Q: The target is an Spx/MgsR family RNA polymerase-binding regulatory protein from Enterococcus.

Target sequence: MIKVYYLSKTNSGRTAMRWLENHNLEYVDRKITKKNPIKVHEIKKILALAENGFDDLINARTKKFQALEINENECSTEYLIGILIQNPSVIKLPIIIDEKKIVIGFNEREIRCFLSKEYRRTQLLDSGSYYLEE

Starting minibinder: SQEEENAARFAAIAAEFEAALAERSLKGMLSALKRALDMLEKGKLMMTIYRIFIKQRRQYHKLRREKLAEELQQ

Here is the predicted structure of the unmutated complex.
């Protein structure tokens, strides 16, 4: 099941959801709010699929992230996950994800990986899942 | 310290991964990555160590994709 993470409906978030709907792909609308914050297990699943881990997930250009003055060479993965949970505006969004695939941000070429098994097979060489598989 | 012990254990697993990579053994590389991931889930890894894990995971997937591409050409 495809899930779409977003903090607010930006143009890219709306475009991603509209694209899925136009292609008859079911998805779960996962808005990050104070009442339903992103959870540790959700971040860990994202990190398992993201090719570059935290570097794909963190928008380091935000004033919010820069104000935190985090020395990544001296912090733990647990600490950084906590920062993302408490400061969701520093997360690169939208995130479109299922059991094996992830697309961060809206990119029409990349989001096509959700269409079919035949399409996924032919695209595996260009944009792959980075989760561990035997 | 516990941090130093965890770093040493990860370094040994990372060396095992590099040996498997040199032999182009997907099975050996995956085995090392699974043990490294188990350390991540059980312990608090520093980001410097985590980045080594991410680099090795990328190397594994690169070789896996290469071998899959060879199979699809047949």
């Amino acid at each position: 099941m495809i899930k779409v993470y977003y903090l607010s409906k930006t143009n890219s978030g709306r475009t991603a959801m509209r694209w899925l709907e136009n292609h008859n792909l079911e998805y779960v609308d996962r808005k990050i709010t104070k009442k339903n914050p992103i959870k540790v297990h959700e971040i860990k699943k994202i990190l398992a699929l993201a090719e570059n881990g935290f570097d794909d997930l963190i928008n380091a250009r935000t004033k919010k992230f820069q104000a935190l003055e985090i020395n990544e060479n001296e912090c733990s993965t647990e600490y950084l996950i906590g920062i993302l949970i408490q400061n969701p505006s520093v997360i690169k969004l939208p995130i479109i994800i299922d059991e094996k695939k992830i697309v961060i941000g809206f990119n029409e070429r990349e989001i096509r990986c959700f269409l079919s098994k035949e399409y996924r097979r032919t695209q595996l060489l260009d944009s792959g899942s980075y989760y561990l598989e035997e | 310290s516990q941090e130093e012990e965890n770093a040493a254990r990860f370094a040994a697993i990372a060396a095992e991964f590099e040996a498997a990579l040199a032999e182009r053994s997907l099975k050996g590389m995956l085995s090392a990555l699974k043990r490294a991931l188990d350390m991540l889930e059980k312990g608090k890894l520093m980001m410097t160590i985590y980045r080594i894990f991410i680099k090795q995971r990328r190397q594994y997937h690169k070789l896996r994709r290469e071998k899959l591409a060879e199979e699809l050409q047949q």

A: All the structures and outcomes that follow are computer predictions of binding, with nothing measured.

Q: With the starting design as the baseline, what comes of E41->R in binder helix 2, plus R51->K and R57->K in helix 3?

A: The variant ranks lower and is dropped. Binder R57 hydrogen-bonds to the backbone of target L47, A48 and A50, whereas lysine keeps only the bond to A50. Arginine's broad tip can reach several carbonyls at once, which may explain the loss, though no edit is isolated. Binder K51 retains the salt bridge to target E72, and binder R41 makes a backbone hydrogen bond to target K44.

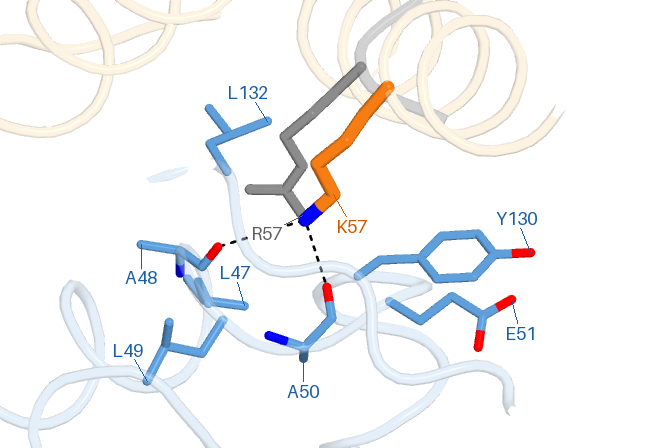
R57->K near target L47, A48 and A50, with the old side chain gray, the new one orange and target residues blue. Each close-up shows one of several predicted models, with close polar atoms joined by dashes; the description keeps to bonds found in a majority of the models.

Q: What about L30->I and K34->I in helix 2, with R51->L?

A: This scores far below the baseline, and the binder cannot be placed reliably. Binder L30 lay against target L132 and E134, which binder K34 only grazed. Leucine cannot replace binder R51's salt bridge to target E72, one possible cause among the three.

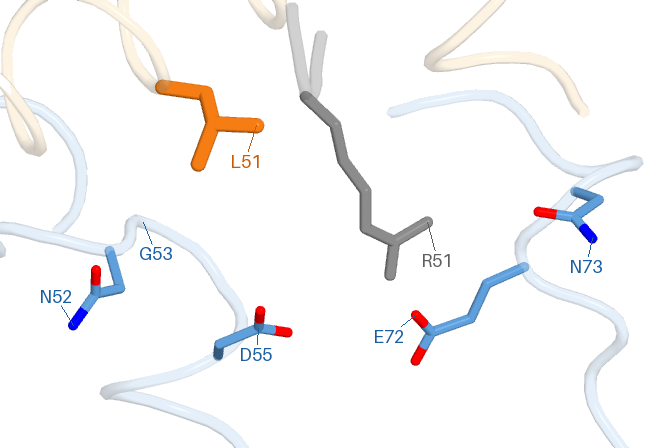
R51->L near target E72 and N73, with the variant laid onto the earlier pose.

Q: And L45->F, in the binder loop before helix 3, with R51->I and R58->E?

A: The variant ranks far lower, with no dependable docked position. Binder L45 bonded to target T77 through its backbone, which phenylalanine could in principle do too. The arginines are likelier culprits: binder R51 paired with target E72, and binder R58 with target E51, which would now face a like charge.

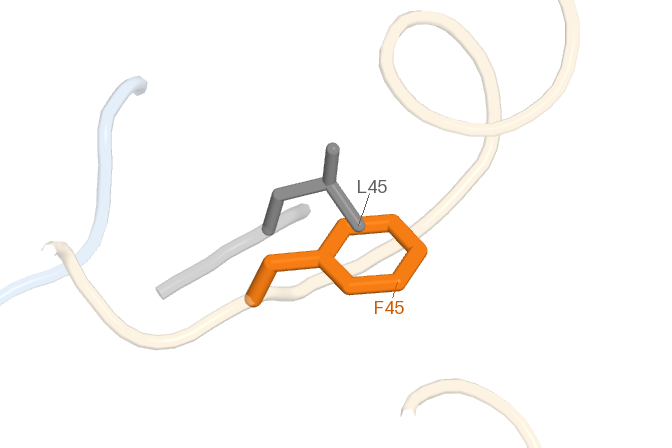
L45->F laid onto the earlier pose, with no target residue near enough to be drawn.

Q: What does R58->D do alone?

A: It is predicted to destabilize the complex greatly, leaving the binding mode uncertain. Binder R58 rested against target E51 and formed a salt bridge with it. Aspartate is short and negative, so it probably trades that attraction for repulsion.

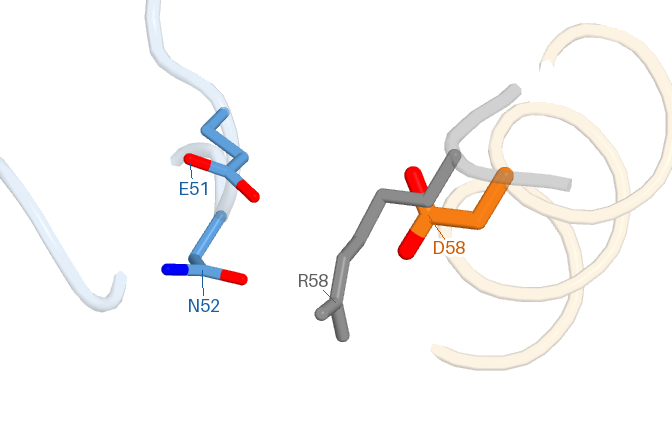
R58->D beside target E51 and N52.

Q: How does K34->E fare in helix 2?

A: It ranks about level, so the baseline stays. Binder K34 only brushed target L132 and E134, and the glutamate makes no lasting contact. Binder L33 and R57 slip off target L132 at no evident cost. Position 34 seems peripheral enough to accept either charge.

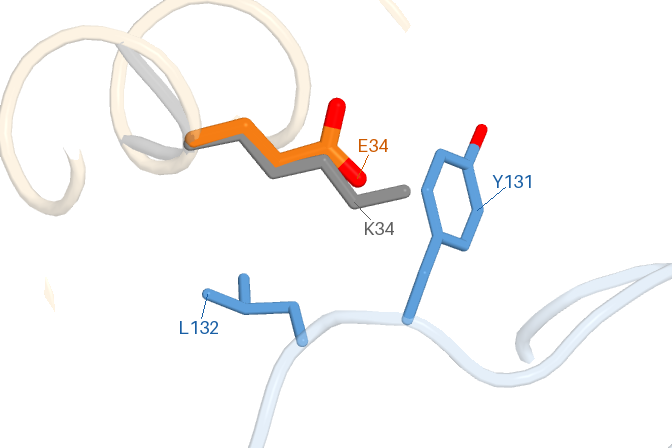
K34->E near target Y131 and L132, with the old binder laid onto the new pose.

Q: And Y60->D in helix 3?

A: That scores far below the baseline, and no convincing complex emerges. Binder Y60 hydrogen-bonded to the backbone of target E133. Aspartate removes a large ring and brings negative charge toward the target's acidic tail, and either could be responsible.

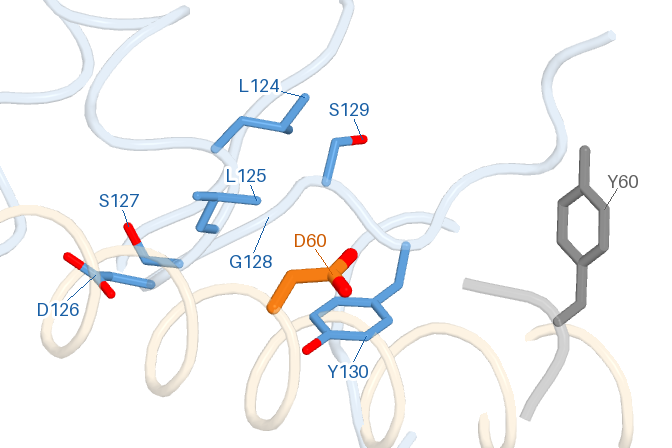
Y60->D laid onto the earlier pose, with target L124 through Y130 drawn.

Q: What happens with A11->R in helix 1, plus H61->F and K67->R in helix 3?

A: The variant ranks higher and becomes the baseline, carrying all three edits forward. Binder H61 hydrogen-bonded to the backbone of target Y130 and Y131; phenylalanine instead nestles against target Y131 and L132. Binder L37 also gains contact with target A48. A nonpolar ring plausibly suits the tail's aromatic and leucine side chains, and binder positions 11 and 67 stay clear of the target, but the credit cannot be separated.

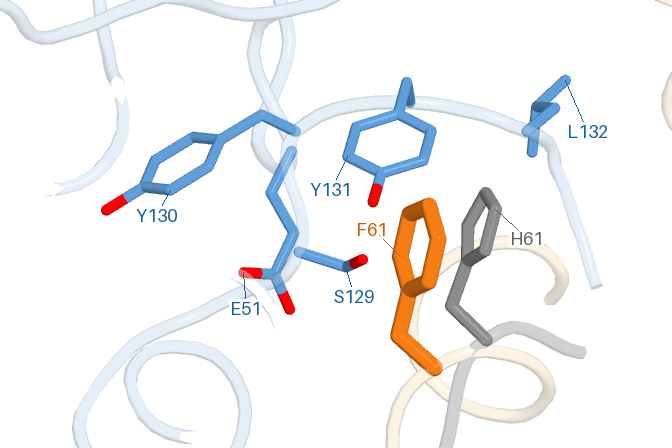
H61->F beside target Y130, Y131 and L132.

Q: What about L30->Y, the loop edit M46->K, and R58->N?

A: Together they are predicted to destabilize the complex substantially, and the binder shifts. Its Y30 keeps target L132 but loses E133. Binder M46 lay along target E74, C75 and S76, while lysine engages only E74. Binder R58, hydrogen-bonded to target N52 in this baseline, gives way to an asparagine bonded to target E51's backbone. New polar contacts with target E78 apparently cannot make up for the disturbed fit.

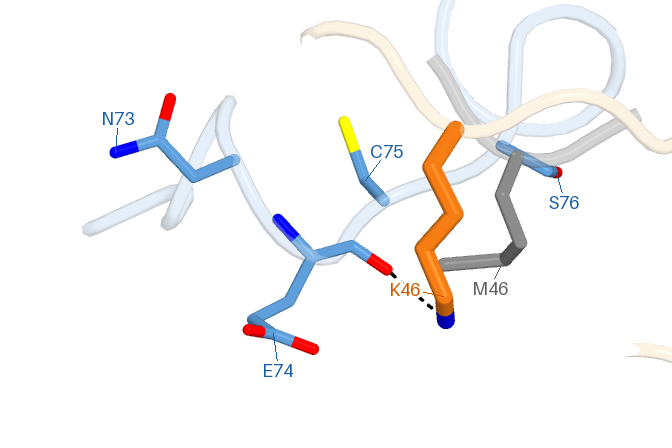
M46->K beside target E74, C75 and S76.

Q: How do M47->S, Y50->F and R57->Y fare, all in helix 3?

A: They rank far lower, and the predicted placement is unreliable. Binder M47 sat among target F54, C75, T77 and L80, a largely nonpolar patch that serine is too small to fill. Tyrosine is unlikely to reproduce binder R57's bonds to the target backbone. Binder Y50, against target G53, F54 and T77, loses only a hydroxyl, chemically the mildest change.

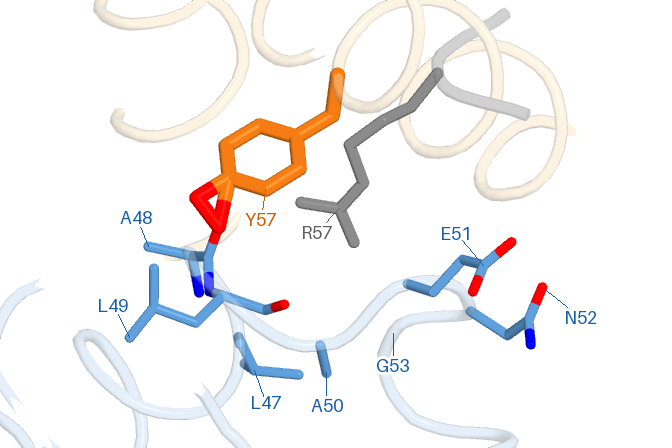
R57->Y near target L47, A48, A50 and E51.

Q: And K44->N in the binder loop, with Y60->K and R65->Y in helix 3?

A: The variant scores far below the baseline, without a trustworthy pose. Binder K44 touched target S76, binder R65 touched target L124, and binder Y60 lay against target L132 while bonding to E133's backbone. A positive replacement at 60 now accompanies a large drop, as a negative one did, hinting that the ring matters.

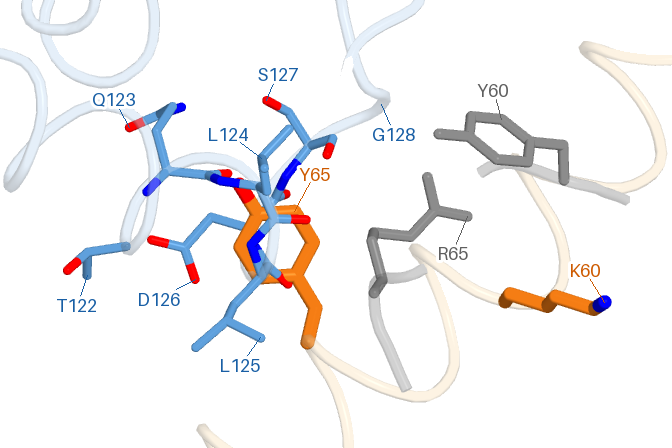
Y60->K and R65->Y laid onto the earlier pose, near target L124, L125 and D126.

Q: What if Y60->K comes with M46->Y and R64->N?

A: This also ranks far lower, and its docking is unresolved. Besides the ring at 60, the edits put at risk binder M46's fit along target E74 to S76 and binder R64's hydrogen bonds to the backbone of target Y131 and E133. Asparagine may be too short for those bonds, though the shared Y60->K could explain both drops.

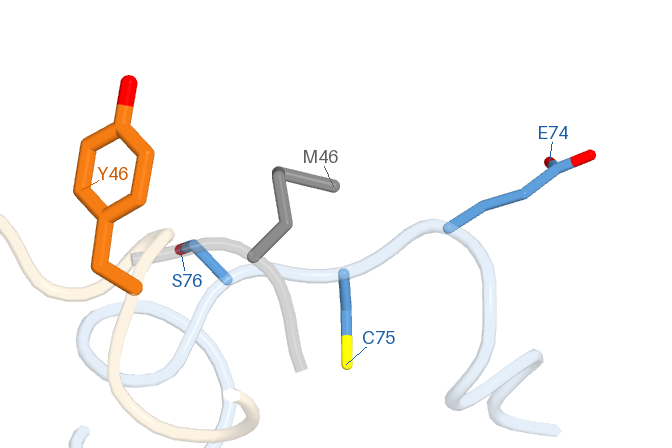
M46->Y laid onto the earlier pose, beside target E74, C75 and S76.

Q: What comes of L37->M in helix 2, with R57->F and F61->A?

A: The prediction is a strongly destabilized complex with no clear arrangement. All three original binder residues touched target L132. Alanine removes most of the side chain at 61, and phenylalanine at 57 has no donors for the target's backbone carbonyls. Both look more disruptive than swapping one nonpolar chain for another at 37.

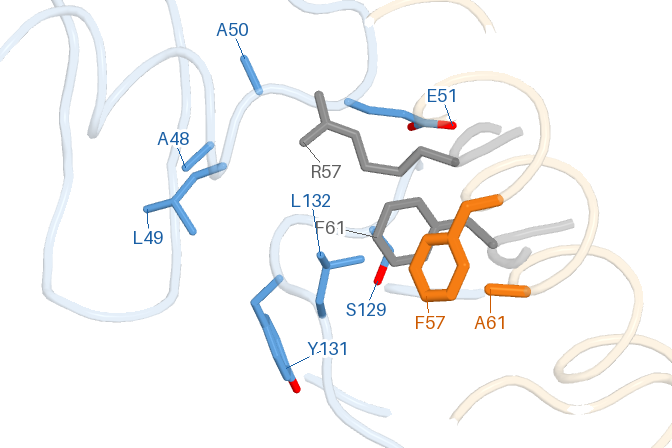
R57->F and F61->A laid onto the earlier pose, near target A48, A50, Y131 and L132.

Q: And M46->R, R57->K and F61->R?

A: The variant scores far below the baseline. Binder R46 bonds to target E74's backbone but gives up methionine's broader fit. Binder K57 keeps bonds to target A48 and A50, losing L47, E51 and L132. Binder R61 leaves target Y131 and L132 for a salt bridge with E51. Binder R51 also pairs with target D55, so new salt bridges seem poor compensation for the lost packing and hydrogen bonds.

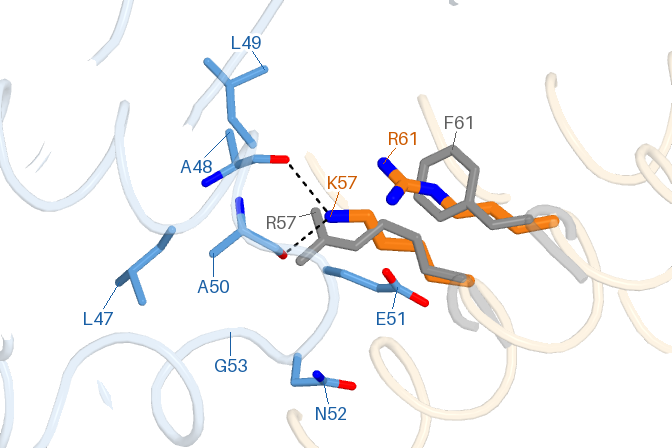
R57->K and F61->R near target A48, A50 and E51.

Q: How about L37->F, R51->K and R65->Q?

A: These rank far lower. Binder F37 keeps target A48 but loses L132, as do binder L33 and R57, so the larger ring may displace the target's tail. Binder Q65 lacks arginine's contact with target L124. Binder K51 preserves the salt bridge to target E72 but not the hydrogen bond to N73.

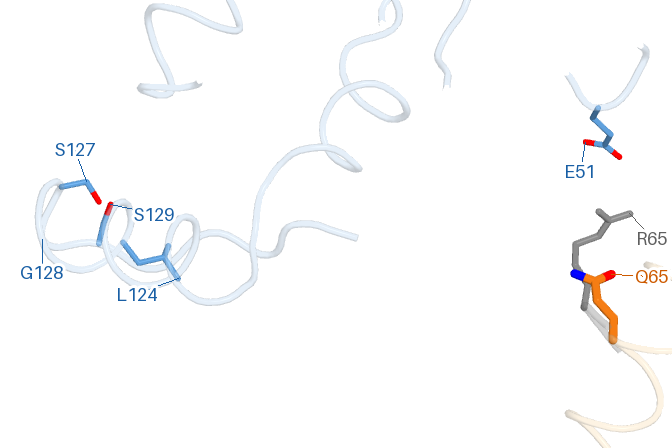
R65->Q with target E51, L124 and S127 through S129.

Q: What do E41->W, Y50->V and R51->N give?

A: They score far below the baseline, with the binder's position left in doubt. Binder E41 made a backbone hydrogen bond to target K44. Valine probably cannot cover target G53, F54 and T77 as binder Y50 did, and a neutral asparagine at 51 cannot form the salt bridge to target E72. Any of the three may contribute.

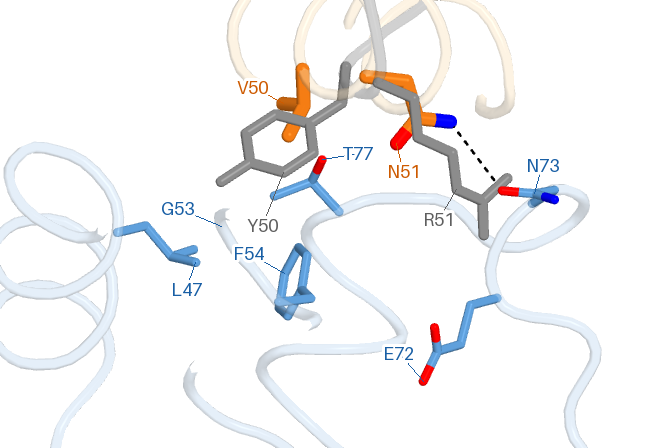
Y50->V and R51->N near target F54, T77, E72 and N73.

Q: And R51->K by itself?

A: The ranking is essentially unchanged, and the baseline stays. Lysine keeps the salt bridge to target E72 and loses the hydrogen bond to target N73, suggesting that positive charge is what counts. It also points to L37->F or R65->Q as the source of the earlier drop in their company.

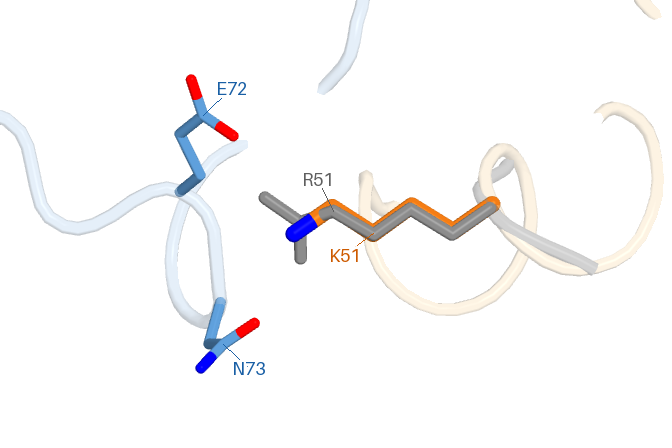
R51->K beside target E72 and N73.

Q: What does K44->Q do in the binder loop?

A: It is predicted to stabilize the complex and joins the baseline. Binder K44 touched target S76, while glutamine has no consistent partner. Binder L40 gains contact with target T77, but binder L33 loses target L132, binder M46 loses target E74, and binder Y60 loses its bond to target E133, which therefore seems dispensable. These contacts do not explain the gain.

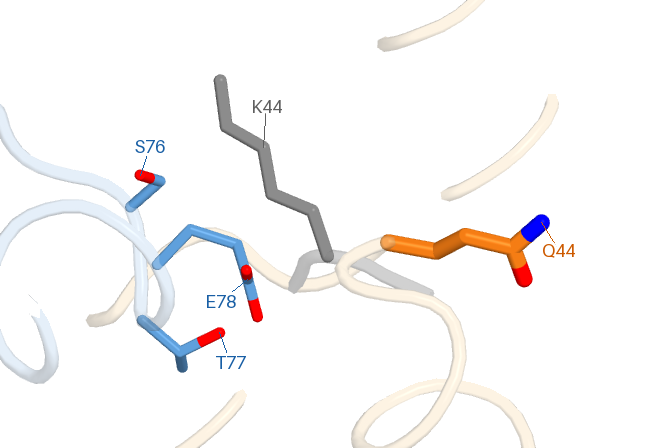
K44->Q near target S76, T77 and E78.

Q: What about R9->E in helix 1, L40->F in helix 2 and Y50->F in helix 3?

A: The variant scores above the baseline and replaces it. Binder L40 touched target L47 and T77; phenylalanine keeps both and extends to target K44 and I81. Binder F50 holds target F54 and T77 just as tyrosine did, and position 9 stays off the interface. Binder L33, K34 and L37 gain contact with target L132. Better filling between the target's helices by F40 is a plausible reason, though that edit is not isolated.

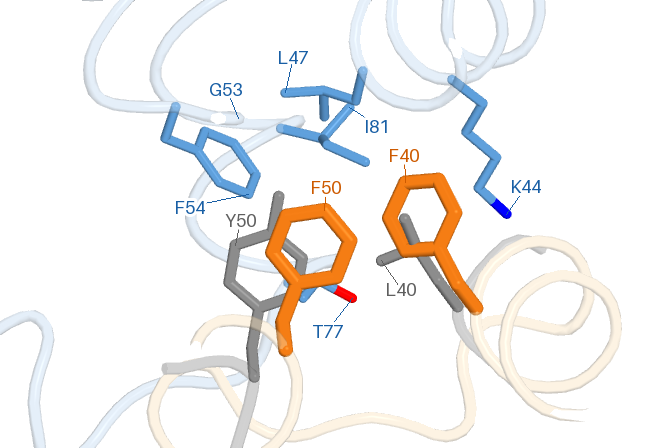
L40->F and Y50->F among target K44, L47, F54, T77 and I81.

Q: And F61->K, L68->E and L72->E, along helix 3?

A: The variant ranks lower and is set aside. Binder K61 abandons target Y130 and L132 for a salt bridge with E51, much as arginine did. The new glutamates lose the contacts of binder L68 with target R121 and binder L72 with target L124. Binder L30 and L33 also release target L132, suggesting that charged replacements loosen the hold on the tail.

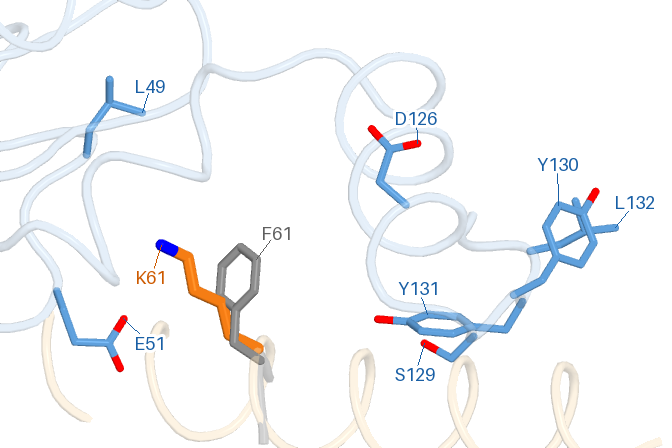
F61->K near target E51, Y130 and L132.

Q: Which design is best overall?

A: The one carrying R9->E, A11->R, L40->F, K44->Q, Y50->F, H61->F and K67->R. It ranks far higher than the start, and its interface is predicted with confidence.

Final sequence: SQEEENAAEFRAIAAEFEAALAERSLKGMLSALKRALDMFEKGQLMMTIFRIFIKQRRQYFKLRRERLAEELQQ

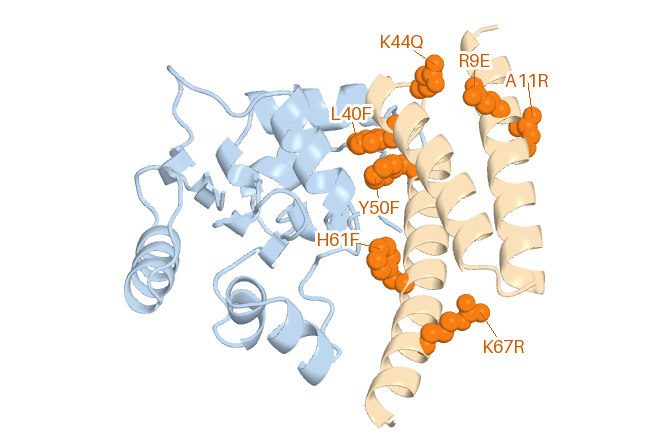
The final complex, with the target pale blue, the binder pale orange and side chains that differ from the start as orange spheres.

Q: What does this target want from a binder?

A: The predictions favor nonpolar cover in two places. Binder F40, M47 and an aromatic ring at 50 fill the patch around target L47, F54, T77, L80 and I81, beside backbone bonds from binder L45 and M47 to target T77 and C75. Binder L30, L33, L37, Y60 and F61 gather around target L132 in the tail.

They also favor arginine at binder 57 for the target backbone near A48 and A50, arginine at 58 near target E51 and N52, and arginine or lysine at 51 for target E72. Binder position 34 tolerates either charge, and 44 prefers glutamine to lysine.

The clearest things to avoid are aspartates at binder 58 or 60, each costly alone. On weaker evidence from combined edits, the predictions also disfavor replacing R57, losing the charge at 51, shrinking 47 or 50, and putting charged side chains at 46 or 61, even when they make new polar contacts.